Researcher: The target is an HMA domain-containing protein from Nocardioidaceae, and the binder is an antibody Fv.

Target sequence: MSVQFEVRIDGMTCNRCVESVTNALGDLDGVHGVEVDLNPGAVSSARVTADQQLEPRVLRSTLAKAGFSIAREP

Starting design: VH: QITLKESGPTLVKPTQTLTLTCTFSGFSLSGFWEGLSWIRQPPGKALEWLALINGLGNEYNNPSLKSRLTVTKDTSKNQVVLTMTNMDPVDTATYYCAREDLGIGLDYWGQGTLVTVSS VL: DIQMTQSPSSLSTSVGDRVTITCRASQGIINFLAWYQQKPGKAPKLLIYEASNLESGVASRFSGSGSGTDFTFTISSLQPEDVATYFCQQNYIYPDTFGQGTKLEIK

Predicted structure:
């Protein structure tokens, strides 16, 4: 059984950012897929497919270590 | 406009259970990244984080309180309820609820309610 | 638990002076540190998030810096309305923890 959820991401500017985010999130335990919508100059998103909803602070720290932050909810 | 307000008893006897309600408006507690936290502050002392509940209903409690805490939400009423068992005079504090944005911290706070634990 | 050690415990200085407060985490927290202002009888107010980002509506004389374990909060030119207690908070690993506070007064 898998779930899908979206992570809103600041700081993505190029296709190398897509690769970095895809690798960082994809290396987390239980993640089976990562699909990134790149929006340079704006908020990008990643759609994550995983065994279960991941802990928000794991996602936040994983992205921060890769140089990205989770975008603030409006 | 985002607002939060704590309600409940202001005087509790030792060993009794405290129940506090946070009633909020101006946002929905439905997003994964949003949470509602309970924080307390004994008079003249530092803030102590007690618990968080997020929009999916996941609860995170301060382990120093040994499972004395339960946090539940009622999204239809825009309320979150803190239950704290076996109150002791050392638990006397102002209790706050606050919105947590996991990217920034506690951006909106209630006014707080002083709870005194005394015979 | 991550301990937050704040320095100094209190500070008295003059209007117009530069104020610096430090916060040290017992282990690395990347940049997941917030700064709060609390006036007597009031709830804390968020000033700085993620170590260096100014919250909307907060005066530009407030700033923050640092990463890892060592963090600094600065008021570039102290104003009378800045008399308050200031707290840092880590929100990297549960449970969230606060510094003990710095009471700021004007001479």

Where does the antibody sit?

Modeller: It covers a helix bearing target Pro56, Arg57, Arg60 and Ala64, and nearby loops bearing Glu55, Ile70 and Arg72. Numbering is sequential along each chain, and binder residues are always marked heavy or light. All structures and binding changes here are computed predictions, not measurements.

Researcher: Heavy Tyr60 hydrogen-bonds to target Glu55, and light Tyr49 grazes Arg72. If I introduce heavy Y60L/light Y49D, does predicted binding go down?

Modeller: Yes, it drops. Heavy Leu60 lets go of Glu55. Light Asp49 forms a salt bridge with Arg72, but heavy Asp101, Ile104 and Asp107 lose that arginine, so the new charge may only displace existing partners.

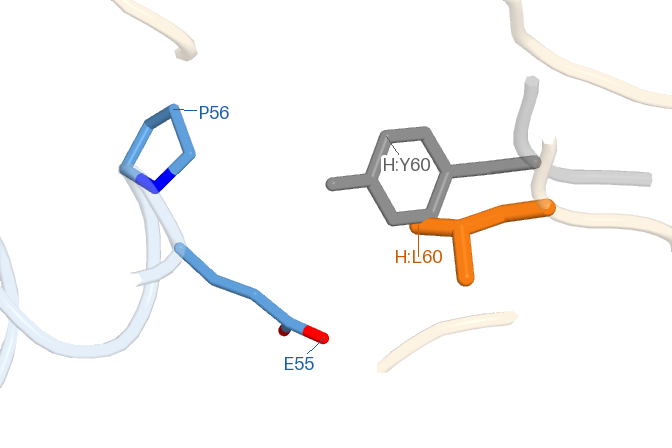
Heavy Y60L near target Glu55 and Pro56, with the old side chain gray, the new one orange and target residues blue. Throughout, dashed lines are the polar contacts of just the one model drawn; the text counts only contacts that most of the models share.

Researcher: Light Ile30 rests against target Ala64 and Lys65, while light Tyr92 skims the same helix. Would light I30T/Y92D, if built, be expected to beat the running best?

Modeller: Probably not; it would fall short. Both replacements make only glancing contact, suggesting that small polar groups cover this stretch poorly.

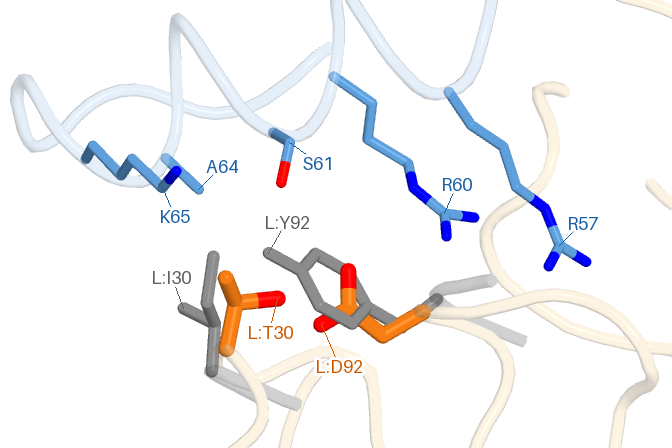
Light I30T/Y92D beside target Arg57, Ser61, Ala64 and Lys65.

Researcher: Light Glu55 pairs with target Arg72, and light Asn91 hydrogen-bonds to Arg57 and Arg60. Is light E55Q/N91D predicted to bind more tightly?

Modeller: No, about as tightly, so the start remains the running best. Light Asp91 gains a salt bridge to Arg60 while light Gln55 gives up the one to Arg72. The effects may cancel.

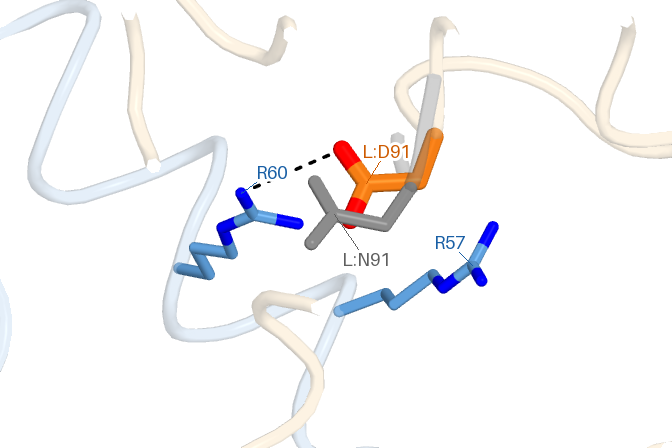
Light N91D with target Arg57 and Arg60.

Researcher: Heavy Gly103, in CDR-H3, brushes target Arg60, a partner of light Asn91. Does heavy G103P/light N91D leave predicted affinity intact?

Modeller: It actually rises greatly, making this the running best. Heavy Pro103 lies against Ile70 and Arg72, and light Asp91 again pairs with Arg60, although two salt bridges to Arg72 disappear. Proline may stiffen the loop while adding nonpolar surface, but this step does not separate the changes.

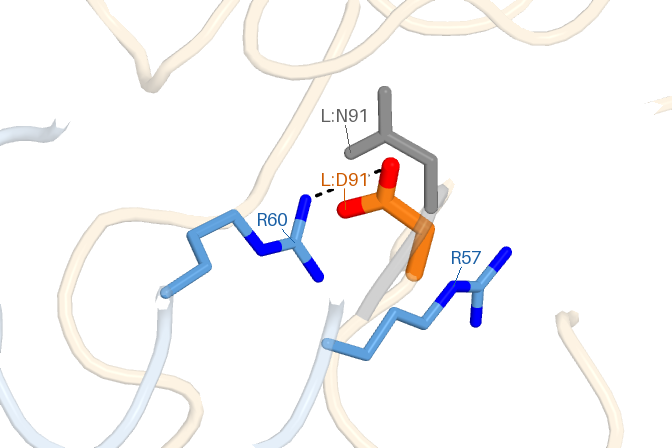
Light N91D beside target Arg57 and Arg60.

Researcher: Heavy Phe32 covers target Gln53, Pro56 and Leu59, and heavy Pro103 covers Ile70 and Arg72. If I introduce heavy F32Y/P103G, does modelled binding go down?

Modeller: Yes, it drops. Heavy Tyr32 keeps Gln53 but shifts toward Phe5. Heavy Gly103 makes a backbone hydrogen bond to Arg60 but lacks proline's packing. Lost nonpolar contact at either position could be responsible.

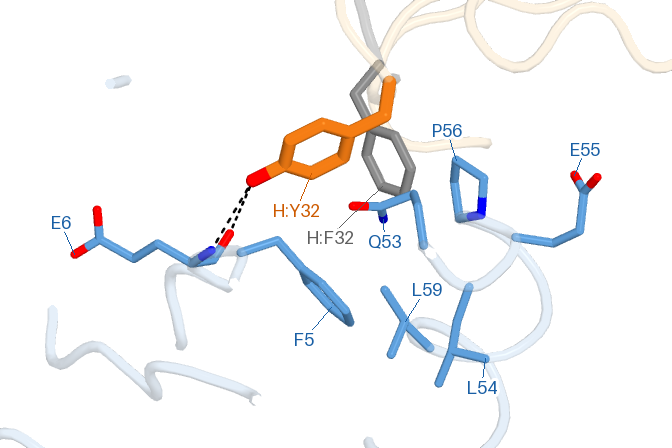
Heavy F32Y among target Phe5, Gln53, Pro56 and Leu59.

Researcher: Heavy Gly55, in CDR-H2, has no lasting target contact. Would heavy G55S be expected to beat the running best?

Modeller: Most likely, yes, and it carries forward. The serine only grazes target Pro56, while heavy Trp33 gains contacts with Val7 and Glu73 and heavy Asp101 loses its bridge to Arg72. The benefit may be indirect, through a less flexible loop.

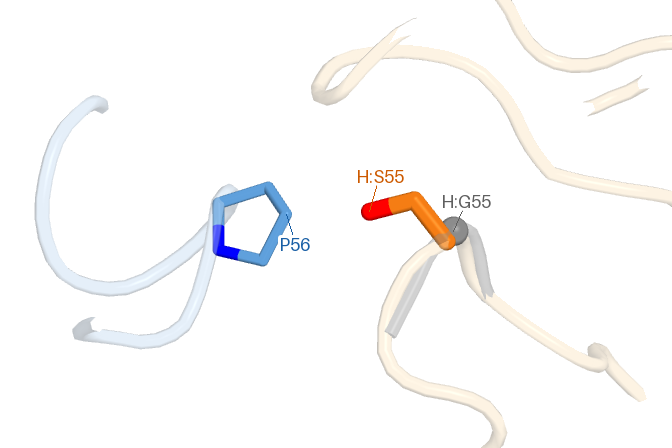
Heavy G55S next to target Pro56.

Researcher: With heavy Phe32 on its patch and heavy Ser55 just reaching target Pro56, is heavy F32Y/S55G predicted to bind more tightly?

Modeller: No, less tightly. Heavy Tyr32 adds hydrogen bonds to Gln53 and the nearby target backbone, but heavy Gly55 has no stable contact and heavy Trp33 loses Glu73. Undoing the serine could explain the drop without implicating tyrosine.

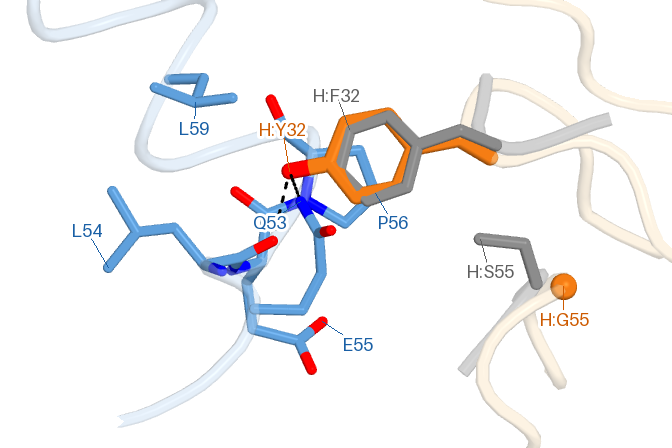
Heavy F32Y/S55G with target Gln53, Leu54, Glu55, Pro56 and Leu59.

Researcher: Heavy Glu100 forms a salt bridge with target Arg57, and light Tyr92 now leans on Ser61. Does heavy E100Q/light Y92H preserve predicted affinity?

Modeller: No, it drops. Neutral heavy Gln100 hardly reaches Arg57, and light His92 only skims Arg57 and Ser61. The missing charge pair is a plausible cause, though either change may contribute.

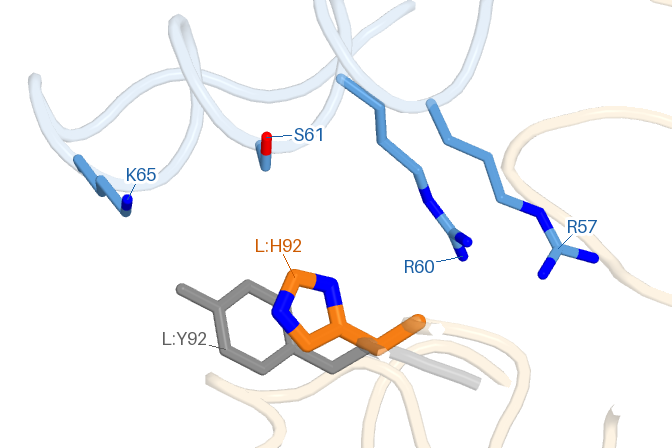
Light Y92H near target Arg57, Arg60, Ser61 and Lys65.

Researcher: Heavy Tyr60 hydrogen-bonds to target Glu55, and light Phe32 sits against Arg60, Ser61 and Ala64. If I introduce heavy Y60H/light F32L, does computed binding go down?

Modeller: No, it goes up, and both changes join the running best. Heavy His60 keeps the hydrogen bond, and light Leu32 keeps the same neighbours. Target Arg60 gains a salt bridge with light Glu50 and trades a backbone hydrogen bond with light Asp91 for one with heavy Pro103. Smaller side chains may let the surrounding loops settle closer.

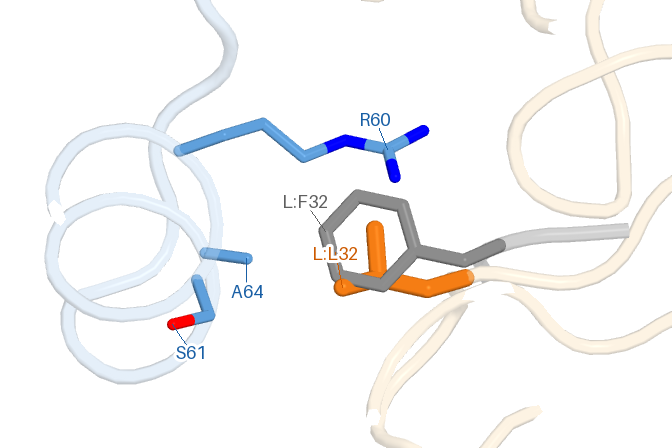
Light F32L against target Arg60, Ser61 and Ala64.

Researcher: Heavy Phe32 still covers target Gln53, Pro56 and Leu59, and heavy Ile104 lies along Arg72. Would heavy F32M/I104T be expected to beat the running best?

Modeller: Probably not; they would be about even, so neither change is kept. Heavy Met32 moves to Phe5, and heavy Thr104 stays against Arg72. One nonpolar contact seems to substitute for another.

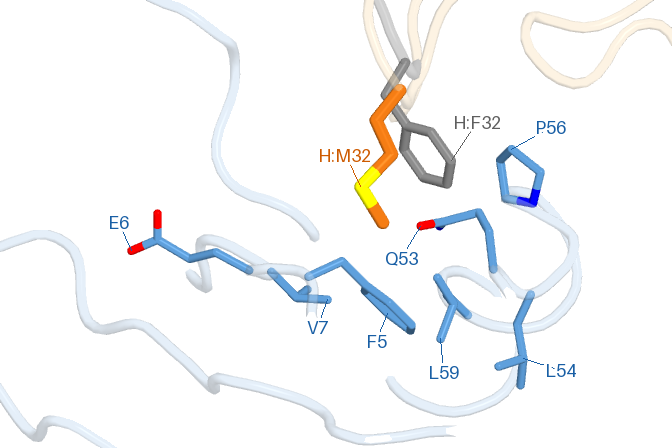
Heavy F32M among target Phe5, Gln53, Pro56 and Leu59.

Researcher: Light Leu32 meets target Arg60, Ser61 and Ala64, and light Tyr94 rests on Arg57. Is light L32H/Y94R predicted to bind more tightly?

Modeller: No, less tightly. Light His32 retains only Arg60, and light Arg94 puts a positive charge against Arg57. Reduced packing and repulsion are both plausible costs.

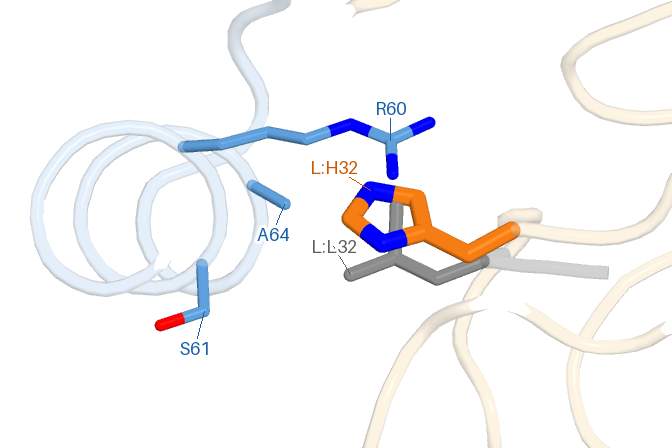
Light L32H beside target Arg60, Ser61 and Ala64.

Researcher: Heavy Pro103 contacts target Ile70 and Arg72, with a backbone hydrogen bond to Arg60. Does heavy P103W leave predicted affinity intact?

Modeller: No, it falls sharply. Tryptophan spreads over Ile70, Ala71 and Arg72 and hydrogen-bonds to the Ile70 backbone, but heavy Trp33 loses Val7 and Leu59, and light Glu50 loses its Arg60 bridge. The bulky ring probably pries neighbouring contacts apart.

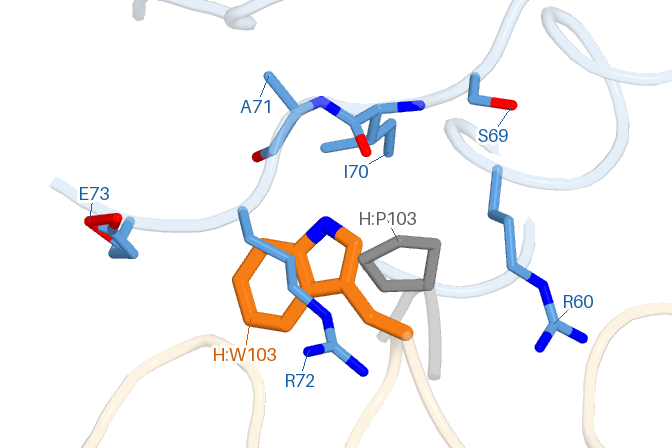
Heavy P103W with target Arg60, Ile70, Ala71 and Arg72.

Researcher: Light Tyr92 lies against target Ser61 and Lys65. If I introduce light Y92L, does predicted binding go down?

Modeller: No, it holds about steady, and the running best stands. Leucine only brushes Ser61, so the ring's packing appears dispensable.

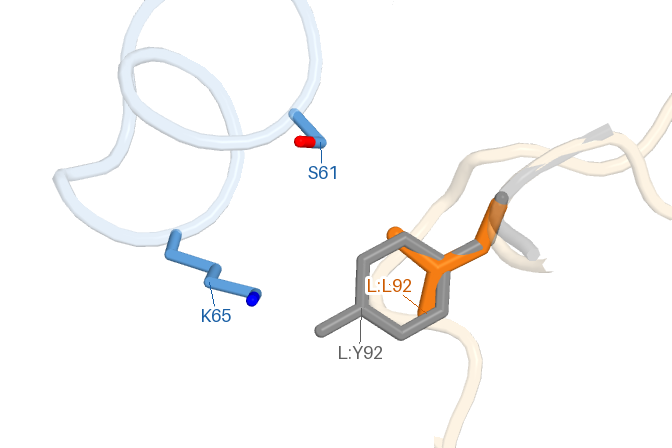
Light Y92L near target Ser61 and Lys65.

Researcher: Heavy Ile104 touches target Arg72, and light Leu32 touches Arg60, Ser61 and Ala64. Would heavy I104P/light L32V be expected to beat the running best?

Modeller: Probably not; it would fall far short. Heavy Pro104 shifts to Arg60, which loses its bonds to heavy Pro103 and light Glu50, while light Val32 scarcely reaches Ala64. Consecutive prolines may distort the loop, and valine may be too short.

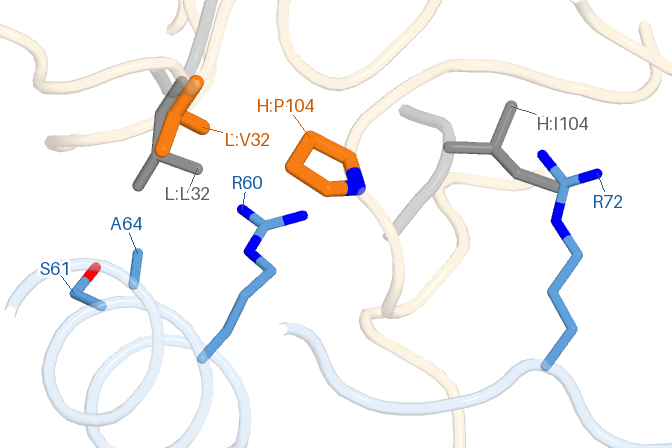
Heavy I104P/light L32V with target Arg60, Ser61, Ala64 and Arg72.

Researcher: Heavy Phe32 remains on target Gln53, Pro56 and Leu59. Is heavy F32M alone predicted to bind more tightly?

Modeller: No, about as tightly, so phenylalanine stays. Methionine again finds target Phe5, suggesting that this position does not need a ring.

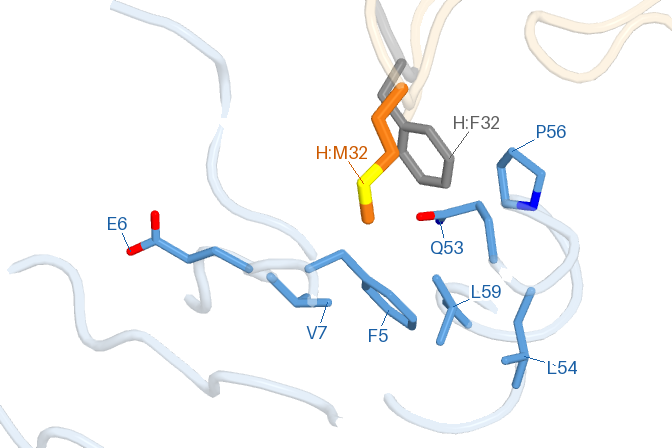
Heavy F32M beside target Phe5, Gln53, Pro56 and Leu59.

Researcher: Which design ranks highest overall?

Modeller: The one with heavy G55S/Y60H/G103P and light F32L/N91D. It is predicted to bind far better than the start, with a confidently modelled interface.

Its sequence: VH: QITLKESGPTLVKPTQTLTLTCTFSGFSLSGFWEGLSWIRQPPGKALEWLALINSLGNEHNNPSLKSRLTVTKDTSKNQVVLTMTNMDPVDTATYYCAREDLPIGLDYWGQGTLVTVSS VL: DIQMTQSPSSLSTSVGDRVTITCRASQGIINLLAWYQQKPGKAPKLLIYEASNLESGVASRFSGSGSGTDFTFTISSLQPEDVATYFCQQDYIYPDTFGQGTKLEIK

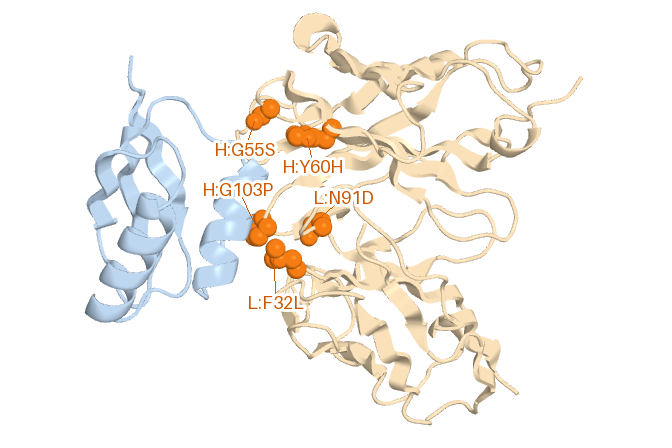
The final complex, with the target pale blue, the binder pale orange and side chains that differ from the start as orange spheres.

Researcher: What does this target want from a binder?

Modeller: The predictions favor acidic partners for its arginines: heavy Glu100 and light Asp96 for Arg57, light Asp91 and Glu50 for Arg60, and light Glu55 for Arg72. Nonpolar coverage comes from heavy Trp33 over target Val7, Pro56, Leu59 and Ile70, compact heavy Pro103 against Ile70 and Arg72, and heavy Leu102 with light Ile30, Leu32 and Tyr94 along the helix. They also favor serine at heavy 55 and a hydrogen-bond donor at heavy 60 for target Glu55. Heavy 32 tolerates methionine, and light 92 leucine.

The clearest thing to avoid is tryptophan's bulk at heavy 103. Paired changes also argue, less certainly, against proline at heavy 104, short or polar residues at light 30 and 32, and removing negative charge or adding positive charge beside target Arg57.